# Refining a minibinder against a single-stranded DNA-binding protein

The target is a single-stranded DNA-binding protein from Micrococcales, and the sequence used may cover just one domain. Its binding site spans strands and loops, with tryptophans and alanines lying among charged side chains. The binder is a helical miniprotein of 78 residues.

Target sequence: MTNGVTITVVGWAATDPREVVGEGVPFTSFRVASTPRRYDARAGAWQDGRTEWFTVKAFRDTAVNVAGSVRKGDPVVVHGRLRTEEWDTESGPRTGLVVDAGAVGHDLSRGTAVFTRRTHATAEAPADTGAVTS

Starting binder: SLDRAFIKLIQSGDDPKAIEKFFKKLIKESKKAIKSGDREKLEEMIDLLEQFIELFIEDLPEMRKEFEKLLKELKKAL

Predicted complex (target, then binder):
Amino acid sequence: MTNGVTITVVGWAATDPREVVGEGVPFTSFRVASTPRRYDARAGAWQDGRTEWFTVKAFRDTAVNVAGSVRKGDPVVVHGRLRTEEWDTESGPRTGLVVDAGAVGHDLSRGTAVFTRRTHATAEAPADTGAVTS
Amino acid sequence: SLDRAFIKLIQSGDDPKAIEKFFKKLIKESKKAIKSGDREKLEEMIDLLEQFIELFIEDLPEMRKEFEKLLKELKKAL
């Protein structure tokens, strides 16, 4: 086993994924906002906690599939490795949470989705399945 | 809450009226945080404003000065 932190984030896509472009290893990223509920014993009730923000990054086939599937506003579940990053902005350096995603899915507790299997079927995948009837 | 309103804004498809309305809420809550001097609340508002700017500055570029001014005021109060 290796050192590191594995996390599962349930939340909302705050951006569309970056377009997968160019040479080299496919890459995409998008922002996720997660607002947990927490029990407030003093009030005897559940309340919204602070919204937590993550940058989700994906590579290779996962990047291509995410970029083609996830849209801003979508409910998502992301599982992967958590790390921190720092980057420069006009108002100075910022630190953020990044998830290097192993898996990304739609959160079906909030709606439905249609799954399409990826194959080497750039030529033939629809031909065999296009005749489906009742 | 301000967090729930932010999520709703994200889901609304970037309506400029909704973005501006939410920014007015950010101004109001930021002024409360500055007045209170509560360091934790100030840090929360700075983070929220930075996320808001990052997501919406291109939809309201004419507001850049106001966004940055509010951010400076929060950081100065920290």

All structures and binding effects here are model predictions, so experiments might show something different. Each candidate is built from, and compared with, the reference: the best design so far.

## 1. D47W

Asp47, in the binder's third helix, only grazes the target's Arg50 and Trp53. Replacing it with tryptophan gives a candidate that ranks far worse. Trp47 packs against the target's Trp53 and Arg94, but binder Asp3 loses its hydrogen bond to the backbone of target Thr51. The bulky ring may disturb the fit, so added contact need not mean improvement.

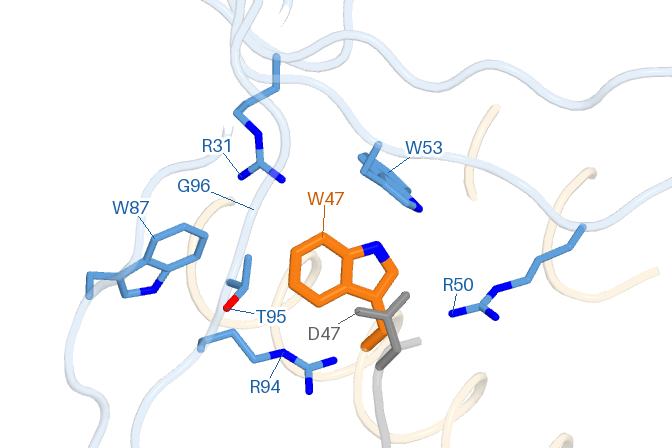
D47W near the target's Arg50, Trp53 and Arg94, with the old side chain in gray, the new one in orange and target residues in blue. Each close-up shows one of several predicted models, with close polar atoms joined by dashes; the discussion ignores those that don't recur across predictions.

## 2. E50Q

Also in helix 3, Glu50 lies against the target's Arg94 and forms a salt bridge with it. With glutamine here, the score is about the same and the reference stays. Gln50 keeps the packing and hydrogen-bonds to Arg94, while binder Asp47 takes up a salt bridge with that arginine. This handover probably offsets the lost charge.

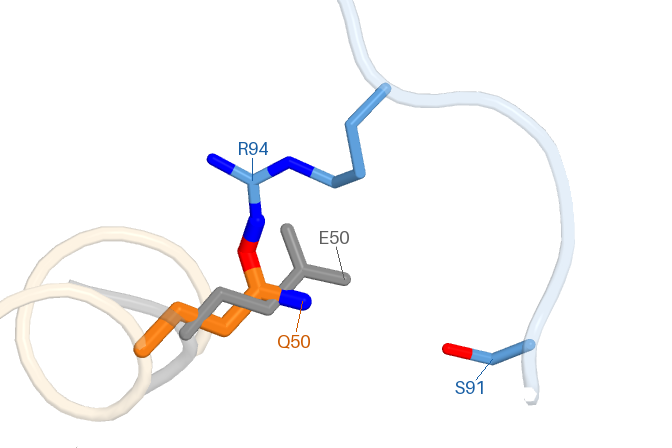
E50Q with the target's Ser91 and Arg94.

## 3. S1P and Q51L

Ser1, at the binder's N-terminus, hydrogen-bonds to target Asp48. Gln51, in helix 3, hydrogen-bonds to target Arg31 and rests against Trp53. The candidate carrying proline and leucine at these positions is far inferior by the score, and no reliable binding arrangement emerges. Neither new side chain can form hydrogen bonds, a plausible cause, though their effects cannot be separated.

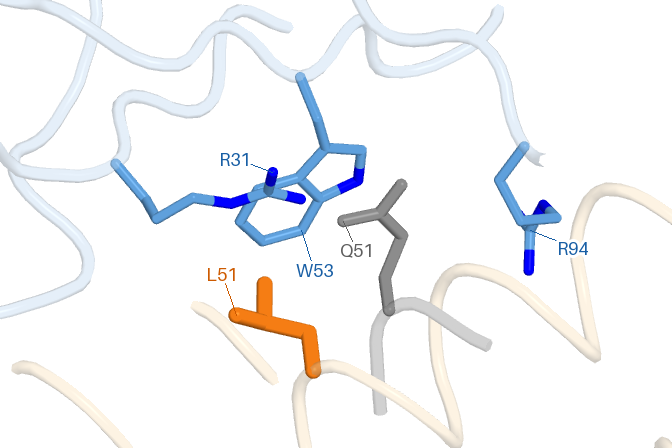
Q51L beside the target's Arg31, Trp53 and Arg94.

## 4. I10H and E54S

Ile10, in helix 1, nestles among the target's Ala14, Trp53 and Lys72, while Glu54 in helix 3 pairs with the charge of target Arg94. Histidine and serine together make the modelled interaction much weaker, leaving the binder's placement uncertain. A polar ring may suit the largely nonpolar contact poorly, and serine cannot form a salt bridge. Either could be responsible.

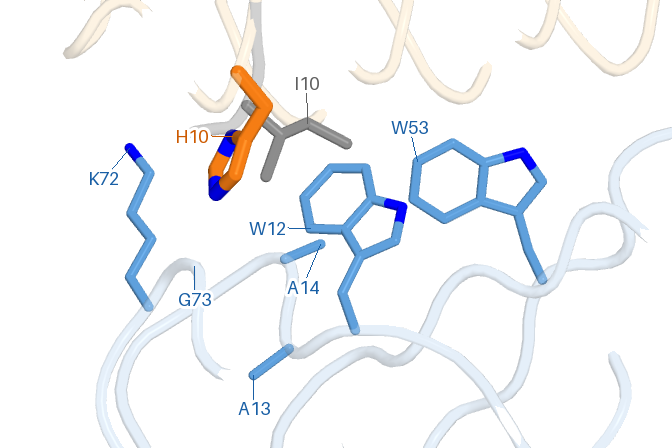
I10H among the target's Trp12, Ala14, Trp53 and Lys72.

## 5. K75N

Lys75, in the binder's fourth helix, brushes Ser91 in a target loop. Asparagine leaves the ranking essentially unchanged and is not adopted. Asn75 has no consistent contact with the target, suggesting that the lysine's marginal contact contributes little.

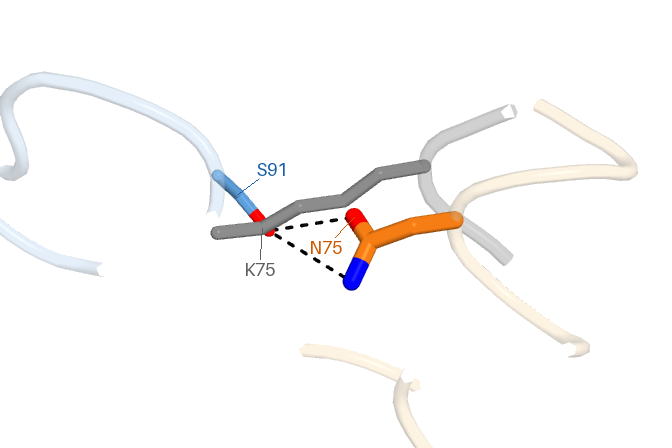
K75N near the target's Ser91.

## 6. K75R

The same lysine near target Ser91 now becomes arginine, retaining the positive charge. The predicted interaction is about as strong as before, so Lys75 stays. Arg75 finds no stable partner on the target, as might be expected at the edge of an interface.

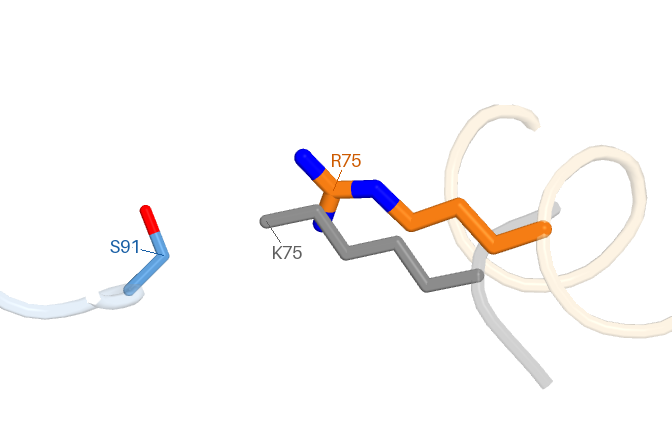
K75R near the target's Ser91.

## 7. F6N and E54T

Phe6, in helix 1, packs against the target's Trp53, and Glu54 makes its salt bridge to Arg94. Changing them to asparagine and threonine is expected to reduce affinity sharply. The model cannot place this binder with confidence. Losing both an aromatic contact and a charge pair is a likely explanation, with the share of each unknown.

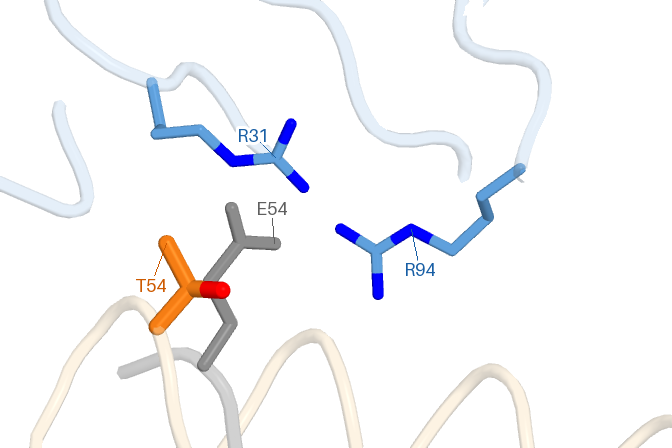
E54T beside the target's Arg31 and Arg94.

## 8. F56M

Phe56, in helix 3, makes only glancing contact with target Lys72. The methionine candidate ranks worse and is set aside. Met56 has no lasting target contact, but so small a loss hardly explains the result. Perhaps an aromatic ring supports the binder's own packing better than a flexible chain does.

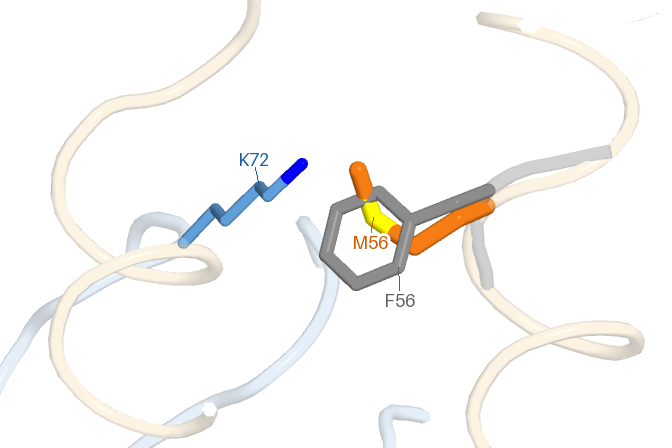
F56M near the target's Lys72.

## 9. Q51N

Binder Gln51 hydrogen-bonds to the target's Arg31 and packs against Trp53. Shortening it to asparagine makes the modelled interaction stronger, and this candidate becomes the reference. Asn51 preserves both contacts and adds a hydrogen bond to target Arg94. With one methylene fewer, the amide may sit more favorably between the arginines, whose side chains are good hydrogen-bond donors.

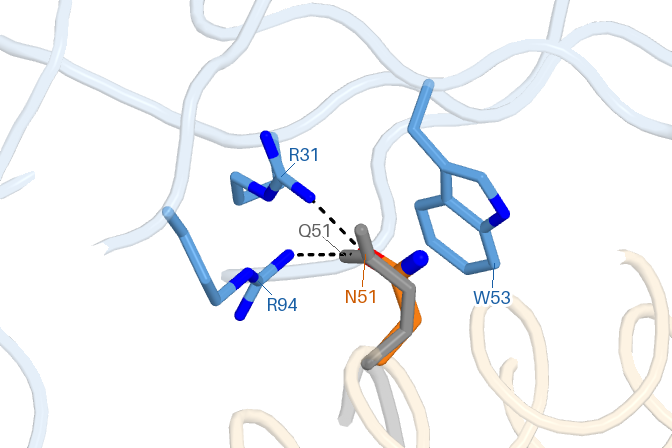
Q51N with the target's Arg31, Trp53 and Arg94.

## 10. I10M and Q11E

These replacements are neighbors in helix 1, where Ile10 contacts the target's Ala14, Trp53 and Lys72, and Gln11 lies against Trp12. The candidate ranks far below the reference, without a dependable bound structure. Methionine is hydrophobic but lacks isoleucine's branched shape, and glutamate puts a negative charge next to an aromatic ring. Either change might upset the packing.

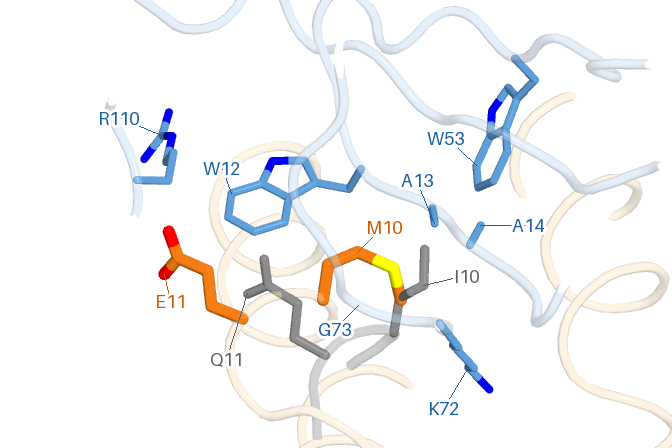
I10M and Q11E near the target's Trp12, Ala14, Trp53 and Lys72.

## 11. I10L and E68W

Ile10, with its contacts to target Ala14, Trp53 and Lys72, becomes leucine. Glu68 in helix 4, which has no persistent target contact in the reference, becomes tryptophan. By the score, the pair is greatly inferior. Trp68 reaches target Glu90, but Leu10 retains only the Ala14 contact. Since leucine and isoleucine are isomers, this hints that shape matters at position 10, although the tryptophan may also contribute.

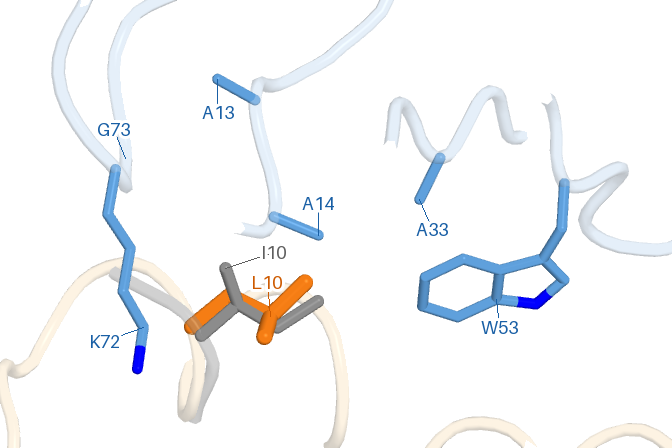
I10L among the target's Ala14, Trp53 and Lys72.

## 12. I7Y

Ile7, in helix 1, packs against the target's Trp12. Tyrosine in its place is expected to reduce affinity substantially. Tyr7 still meets Trp12, but binder Ile10, one helical turn away, loses contact with target Trp53. The larger side chain probably keeps the helix from seating as closely.

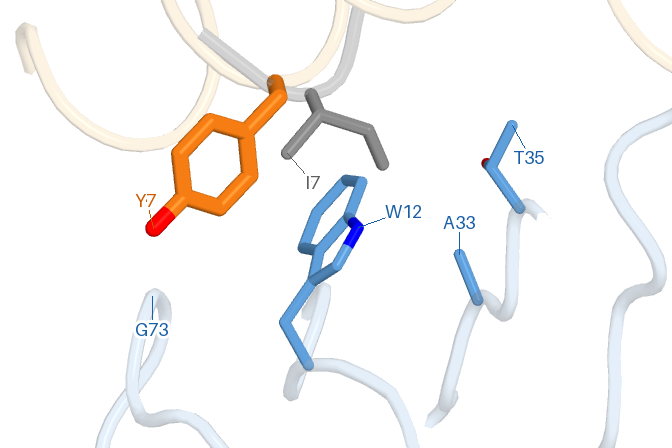
I7Y near the target's Trp12, Ala33, Thr35 and Gly73.

## 13. K75R

Arginine again replaces Lys75, which skims target Ser91, this time in the reference containing Asn51. The ranking hardly moves, and the lysine is kept. Arg75 skims Ser91 too. Elsewhere, binder Asn51 loses its hydrogen bond to target Arg94 at no evident cost, so that bond may not be the whole reason for asparagine's advantage.

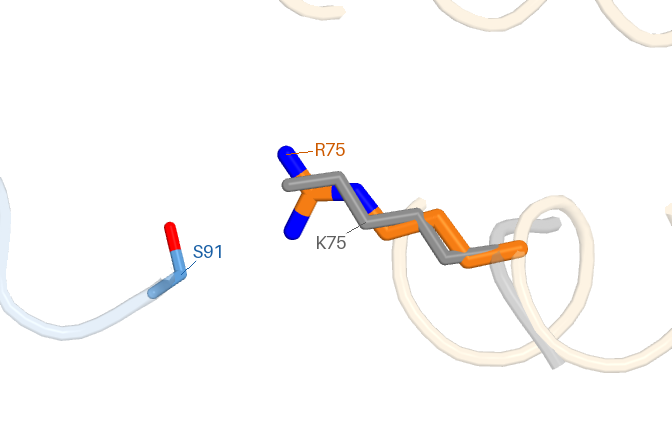
K75R and the target's Ser91.

## 14. F56Y and E68N

Phe56, in light contact with target Lys72, becomes tyrosine, while Glu68, lacking a regular target partner, becomes asparagine. Together they are expected to enhance affinity, and both enter the reference. Tyr56 hydrogen-bonds to Lys72, and Asn68 just reaches target Glu90.

Tyrosine keeps the ring that methionine lacked and adds a hydroxyl able to accept a hydrogen bond from lysine. Asparagine may relieve repulsion, since Glu68 lies close to the like-charged Glu90 in the starting model. Neither replacement is tested alone, so the credit belongs to the pair.

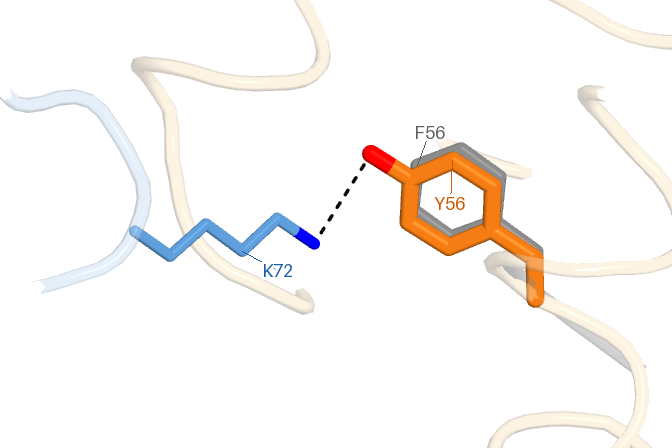
F56Y beside the target's Lys72.

## 15. F6L and Q11R

In helix 1, Phe6 rests on the target's Trp53 and Gln11 on its Trp12. With leucine and arginine in their places, the modelled interaction gets weaker, and the reference stands. Both new residues still pack against the same tryptophans, so the contacts offer no clear explanation. Leucine's smaller surface or arginine's added charge might be involved.

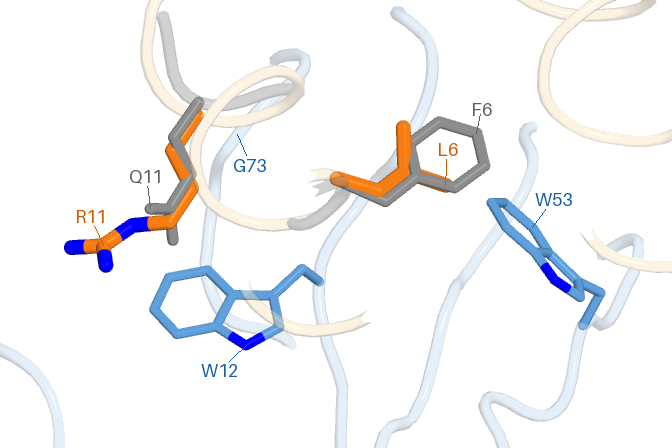
F6L and Q11R with the target's Trp12, Trp53 and Gly73.

## 16. E54D and L71I

In the reference, Glu54 packs against target Arg31 and forms salt bridges with both Arg31 and Arg94. Leu71, in helix 4, is at the fringe of target Ser91. Aspartate and isoleucine score about level with the reference and are not carried forward.

Asp54 keeps both salt bridges but not the packing, and Ile71 has no sustained target contact. Binder Glu43 and Glu44 also lose their contacts with target Arg50. The preserved negative charge at position 54 may be why these losses are tolerated.

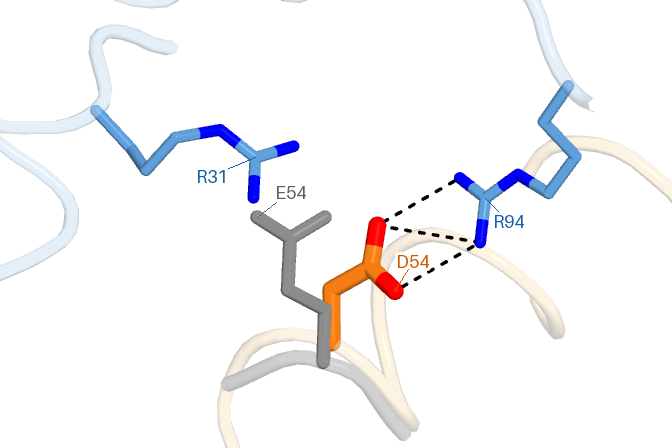
E54D with the target's Arg31 and Arg94.

## The resulting design

The best design is candidate 14, carrying Q51N, F56Y and E68N. It ranks far better than the starting binder, and its interface is predicted with confidence.

Final binder: SLDRAFIKLIQSGDDPKAIEKFFKKLIKESKKAIKSGDREKLEEMIDLLENFIELYIEDLPEMRKEFNKLLKELKKAL

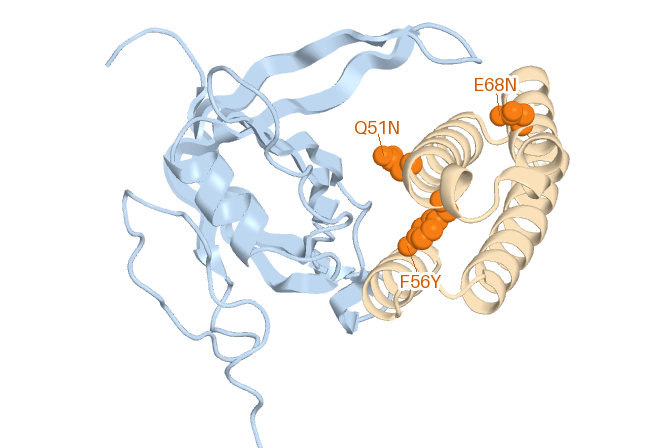
The whole final complex, with the target in pale blue, the binder in pale orange and side chains that differ from the start as orange spheres.

## What this target wants from a binder

The predictions favor closely fitting nonpolar side chains around the target's tryptophans. Binder Phe6, Ile10 and Leu55 pack against Trp53, while Ile7 and Gln11 cover Trp12. Every candidate altering Ile10 ranks far worse, even with leucine, though each also carries another replacement.

Around this core, the models favor acids and hydrogen-bond acceptors facing the target's basic residues. Binder Asn51 and Glu54 engage Arg31, Glu50 and Glu54 pair with Arg94, and Asp14 and Tyr56 meet Lys72. Position 51 does best with a short amide. Position 54 appears to need an acid of either length, whereas position 50 accepts glutamine. Tyrosine at 56 is favored together with a neutral asparagine at 68.

At the edges, binder Ser1 and Arg4 hold target Asp48, Asp3 bonds to Thr51, and Arg64 pairs with Glu90. Position 75 makes little difference among the residues tried.

The predictions argue against bulky aromatics at positions 7 and 47, methionine in place of the ring at 56, and combinations that strip away packing or polar contacts around the target's Trp53, Arg31 and Arg94.